# Mutational analysis of a minibinder against FlgC

The target was the flagellar basal-body rod protein FlgC from Buchnera aphidicola subsp. Baizongia pistaciae.

Target sequence: MSLFNIFNISGSALETQSKKMDVHAKNLANSDSYIYKNGTLYPYVARIPMLQFDPISENNVGGVKMHTVAGDTSSLKSIYNPNSPIADSNGYSKVSNVDIMSETINAITASKNYQTNLEILNTTKNMIMKTLTIGQ

Starting binder sequence: SNEEIMEILEEEHKQLQLNLNSIGQILDEPGISPEQKKQLEKTYDEQLESAIKVEKAMEEVEESS

All structures, and all gains, losses and neutral effects described here, were computed rather than measured.

## 1. S50F

With S50F included, the binder was predicted to probably underperform the starting design. On binder helix 2, Ser50 had only grazed target Lys112, and Phe50 merely grazed target Thr109. The ring found little to pack against, while binder Glu11 and Lys14 lost contacts with target Lys20, Leu51 and Phe53. The starting sequence remained the working design.

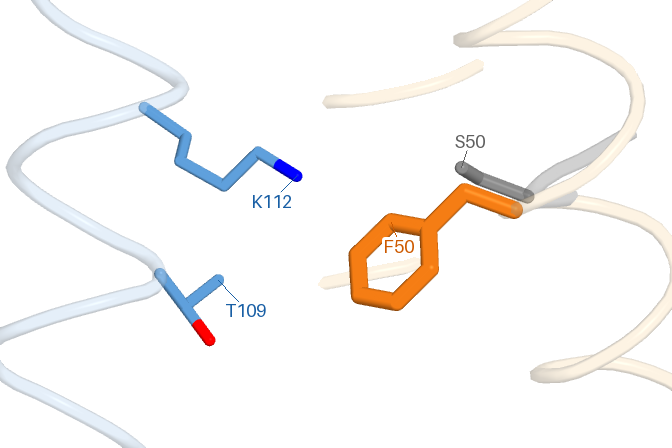
S50F near target Thr109 and Lys112, with the old side chain gray, the new one orange and target residues blue. Only one of the repeated predictions is pictured each time, with dashes for its possible hydrogen bonds; the description keeps to bonds found in a majority of the models.

## 2. E11Q, Q15E and I26L

Predicted affinity following these helix 1 mutations was far higher. Binder Gln11 gave up the salt bridge to target Lys20 but hydrogen-bonded to the backbone of target Leu51. Binder Glu15 took over that bridge, kept the bond to target Gln17, and added contacts with Asn113, Leu51 and Phe53. Binder Leu26 extended its packing beyond target Ile6 and Thr124 to Ile120, Thr123 and Met127. No single mutation could be credited, and all three entered the working design.

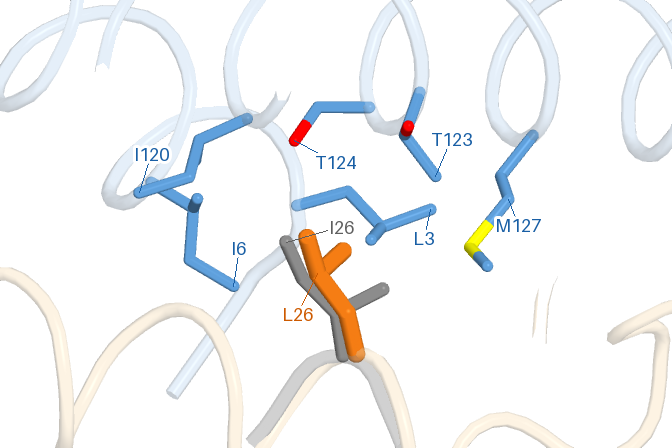
I26L with target Leu3, Ile6, Ile120, Thr123, Thr124 and Met127.

## 3. L26I and Q36L

Once L26I and Q36L were introduced, binding was expected to fall far below that of the working design. Binder Ile26 lost target Ile120, while Leu36, on binder helix 2, packed against target Thr123 where glutamine had made only glancing contact. Binder Glu15 and Ile32 also lost target Phe53 and Met127, respectively. These scattered losses may have contributed, and the mutant was dropped.

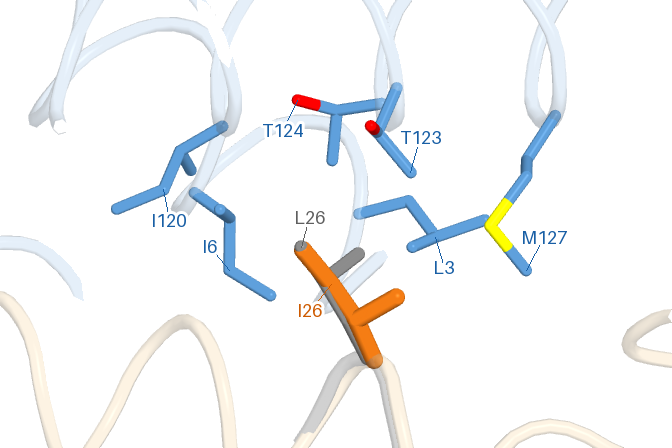
L26I with target Ile6, Ile120, Thr123, Thr124 and Met127.

## 4. K14L, L18F and I32F

With K14L, L18F and I32F included, the binder was predicted to fall far short of the working design. Binder Lys14 and Leu18 had rested on target Phe53, and Ile32, in the binder loop, on target Met127. The mutant could not be placed reliably on the target, so no contacts were available to explain the decline.

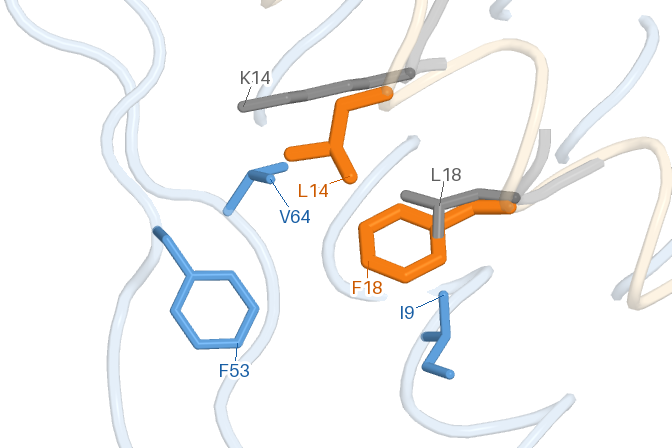
L18F and K14L with target Ile9, Phe53 and Val64.

## 5. E12H, K14Y and Q36Y

Computed affinity following E12H, K14Y and Q36Y turned out lower than the working design's. Each ring found a partner: binder His12 met target Thr109, Tyr14 retained target Phe53, and Tyr36 lay against target Thr123 and Asn126. However, binder Gln11 lost its backbone bond to target Leu51, and binder Glu15 lost its packing on target Leu51 and Phe53. The added packing apparently did not compensate.

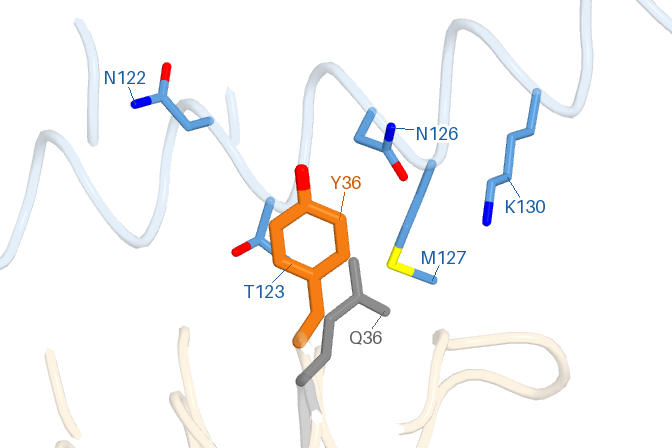
Q36Y with target Asn122, Thr123, Asn126, Met127 and Lys130.

## 6. L26I and E29D

Once L26I and E29D were made, binding was expected to stay level with the working design, which was retained. Binder Ile26 lost target Ile120 and Thr123, and the shorter Asp29 in the binder loop kept target Met127 but not Leu3. New contacts with target Met50, Ile9 and Glu119 may have offset this. The result suggested that L26I alone did not account for the decline of mutant 3.

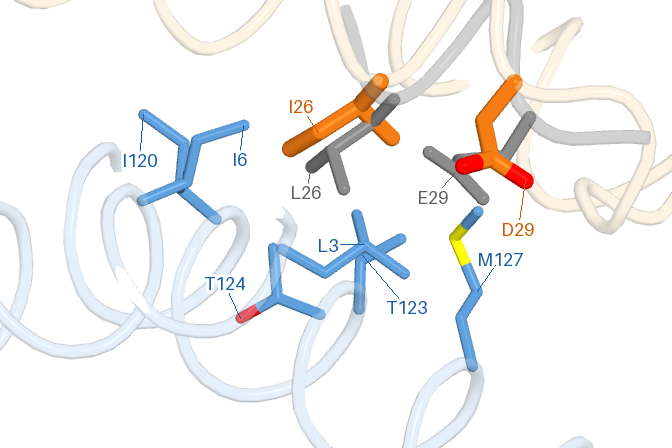
L26I and E29D with target Leu3, Ile6, Ile120, Thr123, Thr124 and Met127.

## 7. E15Q

Predicted affinity following the reversion E15Q was essentially unchanged. Binder Gln15 lost the glutamate's hydrogen bonds, salt bridge and packing, and binder Gln11 lost its backbone bond. Binder Glu12, however, now paired with target Lys20, suggesting that a neighboring acid could satisfy that charge. The working design kept Glu15.

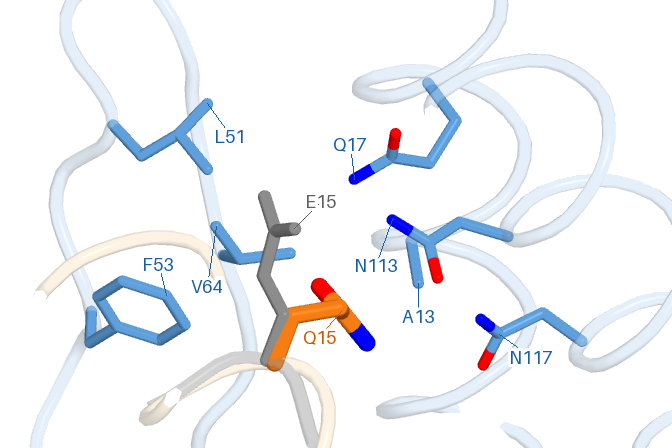
E15Q with target Gln17, Leu51, Phe53, Asn113 and Asn117.

## 8. S22W

Once S22W was introduced, binding was expected to decrease sharply relative to the working design. The small Ser22 on binder helix 1 had sat against target Ile120, and the mutant yielded no trustworthy bound arrangement. The indole was plausibly too bulky for this closely packed site.

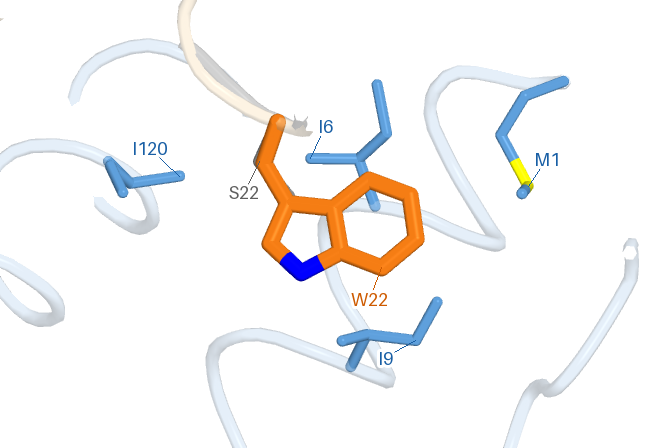
S22W with target Met1, Ile6, Ile9 and Ile120.

## 9. L26V

With L26V included, the binder was predicted to track the working design closely. The shorter binder Val26 retained only target Ile6, while binder Leu18 switched from target Phe53 to Ile9 and binder Gln47 hydrogen-bonded to target Thr116. Leucine was kept, although its broader packing appeared dispensable.

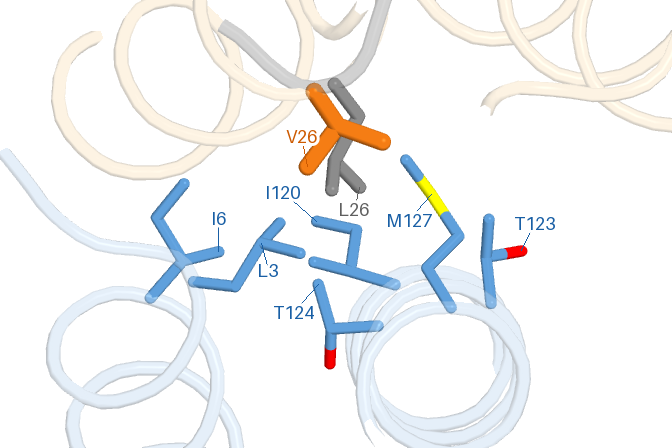
L26V with target Ile6, Ile120, Thr123, Thr124 and Met127.

## 10. Q11V, N19V and I32F

Modelled affinity following Q11V, N19V and I32F was far lower than the working design's, and no dependable complex emerged. Valine side chains could not supply the hydrogen bonds that binder Gln11 had made to target Leu51, or binder Asn19 to target Asn113 and Asn117. Yet I32F, which replaced a partner of target Met127, had also occurred in mutant 4, so the cause remained unresolved.

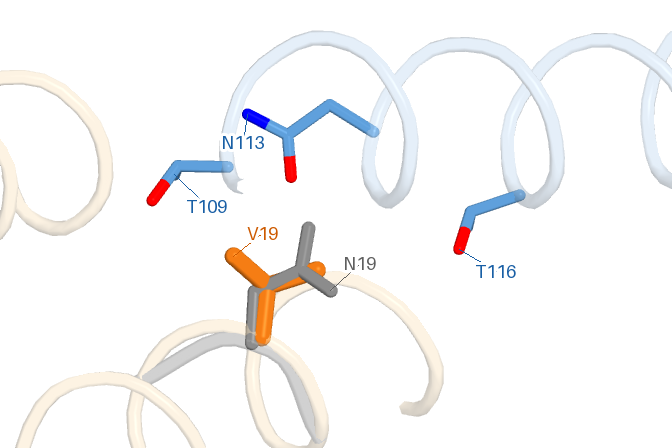
N19V with target Thr109, Asn113 and Thr116, the old binder laid onto the new pose.

## 11. E7V

Once E7V was introduced, binding was expected to increase relative to the working design. Early in binder helix 1, Glu7 had only brushed target Met50, whereas Val7 packed against it. A compact nonpolar side chain presumably suited methionine better than a carboxylate did. Binder Glu4, Gln11 and Glu12 gained packing on target Ile48, Met50 and Thr109, respectively, although binder Glu15 lost its bond to target Asn113. E7V was carried forward.

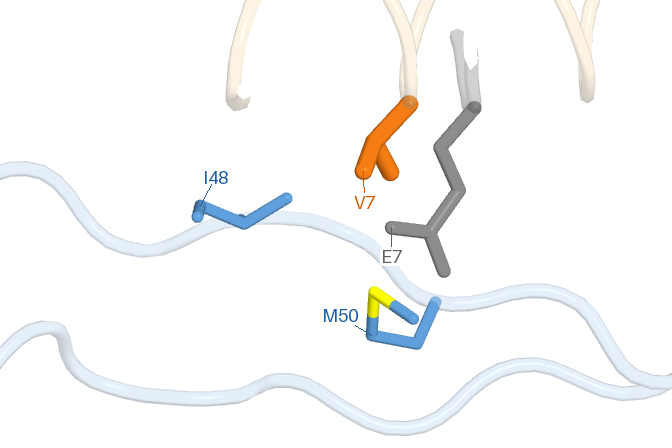
E7V with target Ile48 and Met50.

## 12. L18W and I32Q

With L18W and I32Q included, the binder was predicted to roughly match the working design. Binder Trp18 kept target Ile9 and Phe53 and reached Gly63, while binder Gln32 still lay against target Met127. Binder Asn19 lost its bonds to target Asn113 and Asn117, possibly cancelling the added packing. Neither mutation was kept.

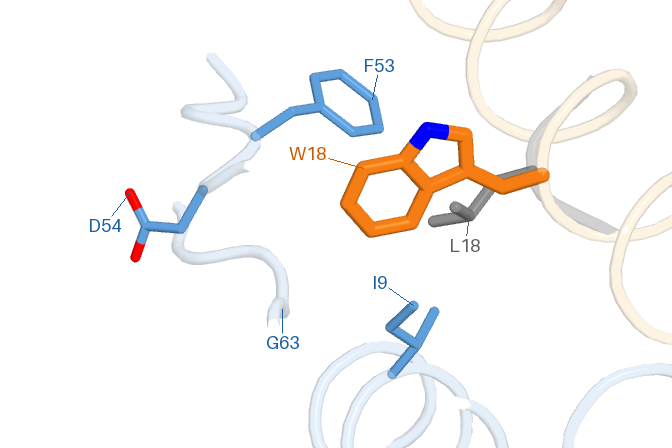
L18W with target Ile9, Phe53, Asp54 and Gly63.

## 13. Q25F and Q36N

Predicted affinity following Q25F and Q36N turned out slightly higher. Late in binder helix 1, Gln25 had packed only against target Met1, whereas Phe25 also covered Ser2, Leu3 and Ile6, a largely nonpolar patch likely to suit a ring. Binder Asn36 settled against target Thr123, and binder Glu29 lost target Leu3. Both mutations joined the working design, their separate contributions unknown.

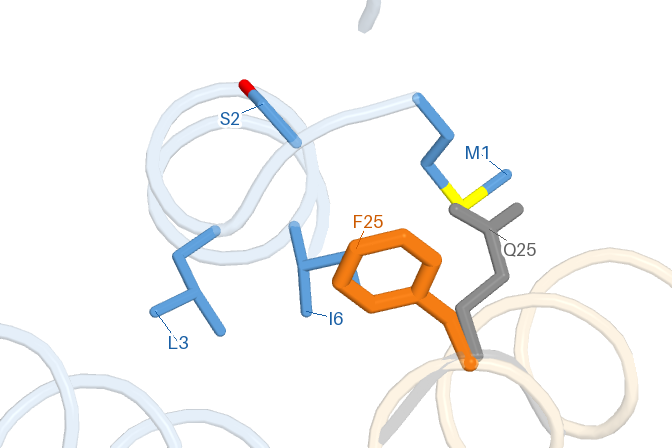
Q25F with target Met1, Ser2, Leu3 and Ile6.

## 14. Q11L, S22Q and F25A

Once Q11L, S22Q and F25A were combined, binding was expected to decrease relative to the working design. Binder Leu11 lost the glutamine's bonds to the backbone of target Pro49 and Leu51, and binder Ala25 reached only target Met1. Binder Gln22 added packing on target Met1 and Ile9 and a bond to the Ser10 backbone, but the losses seemingly outweighed these gains.

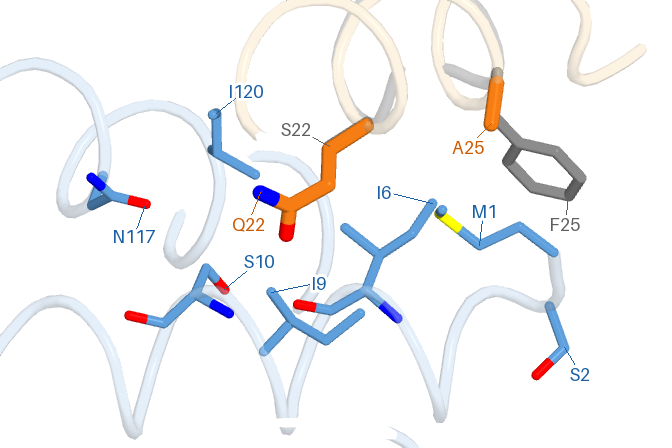
S22Q and F25A with target Met1, Ser2, Ile6, Ile9, Ser10 and Ile120.

## 15. I8A

With I8A included, the binder was predicted to perform much like the working design. Shortening this helix 1 residue removed its packing against target Pro49, and binder Glu4 and Asn19 lost contacts with target Ile48 and Asn113, respectively. These interactions appeared to contribute little, though the working design kept Ile8.

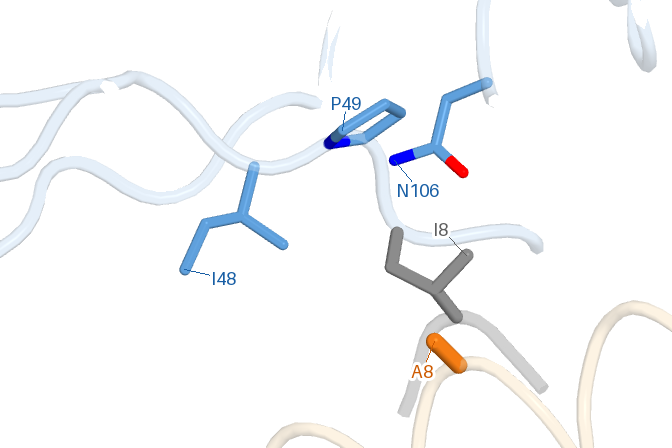
I8A with target Ile48, Pro49 and Asn106.

## 16. Q11W, E15N and F25I

Computed affinity following Q11W, E15N and F25I was far lower than the working design's. Binder Trp11 packed against target Thr16, Leu51, Val64 and Met66 but made no backbone bonds. Binder Asn15 scarcely reached the target, and Ile25 covered only target Met1 and Ile6. Although binder Glu12 picked up target Lys20, the binder shifted and lost its packing on target Ile48, Pro49 and Met50, perhaps to accommodate the indole.

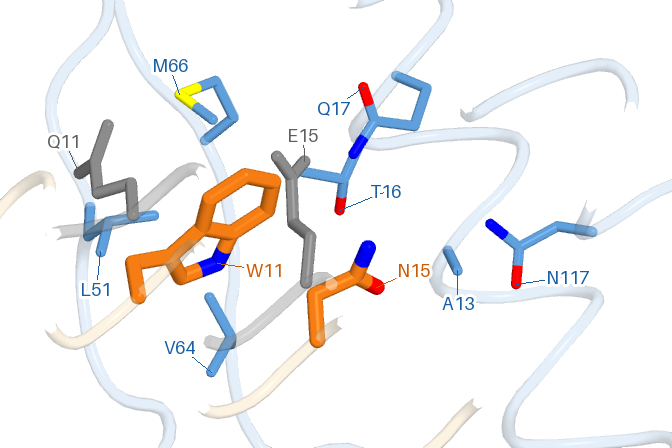
Q11W and E15N with target Thr16, Gln17, Leu51, Val64 and Met66.

## 17. Q11I and L18F

Once Q11I and L18F were introduced, binding was expected to drop far below that of the working design. Binder Ile11 still touched target Leu51 but could not reproduce the amide's backbone bonds. Binder Phe18 packed against target Ile9 instead of Phe53, which binder Lys14 also lost. Either mutation could have loosened the hold on the target strand.

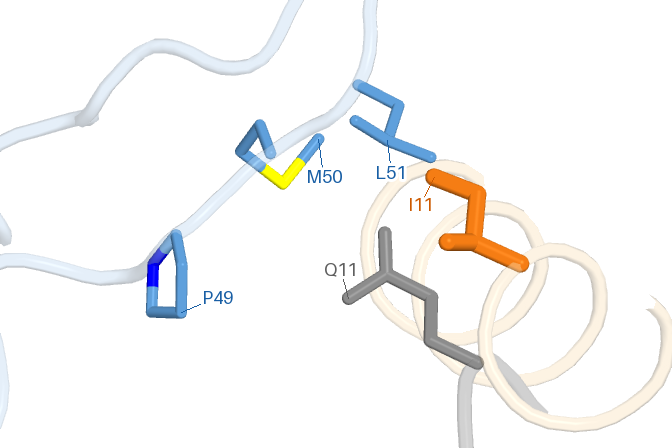
Q11I with target Pro49, Met50 and Leu51.

## Final design and predicted preferences of the target

Mutant 13 was the best design overall, with far stronger predicted binding than the start and a confidently modelled interface. It carried E7V, E11Q, Q15E, Q25F, I26L and Q36N.

Final binder sequence: SNEEIMVILEQEHKELQLNLNSIGFLLDEPGISPENKKQLEKTYDEQLESAIKVEKAMEEVEESS

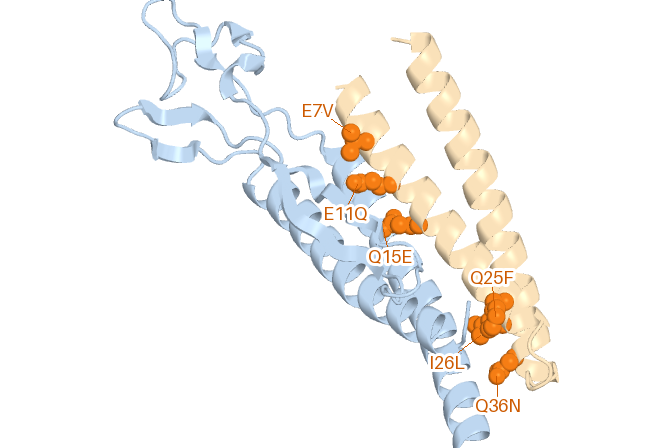
The final complex, with the target pale blue, the binder pale orange and side chains that differ from the start as orange spheres.

The predictions favored a binder whose first helix held the target strand from Ile48 to Phe53. A compact hydrophobe at binder position 7, facing target Met50, gave the only gain isolated to one mutation. Glutamine appeared to suit binder position 11 because its amide could both donate and accept backbone hydrogen bonds. Every mutant with a hydrophobic residue there fared worse, though each also carried other mutations. Target Lys20 was paired with an acid, supplied comparably by binder Glu15 or Glu12.

Farther along the binder, the favored design placed Lys14 and Leu18 against target Phe53, a hydrogen-bonding Asn19 beside target Asn113 and Asn117, a small Ser22 against target Ile120, and an aromatic Phe25 over the target's N terminus. Binder position 26 accepted several aliphatic side chains, and position 8 tolerated alanine. On binder helix 2, Asn36, Leu40, Thr43 and Gln47 lined target Thr116, Glu119 and Thr123.

The predictions disfavored tryptophan at binder position 22 and probably phenylalanine at 50. Combinations containing L18F, I32F, Q36L or Q36Y also fared poorly. Added bulk or extra contacts did not by themselves improve predicted binding, particularly when existing contacts with the target strand were lost.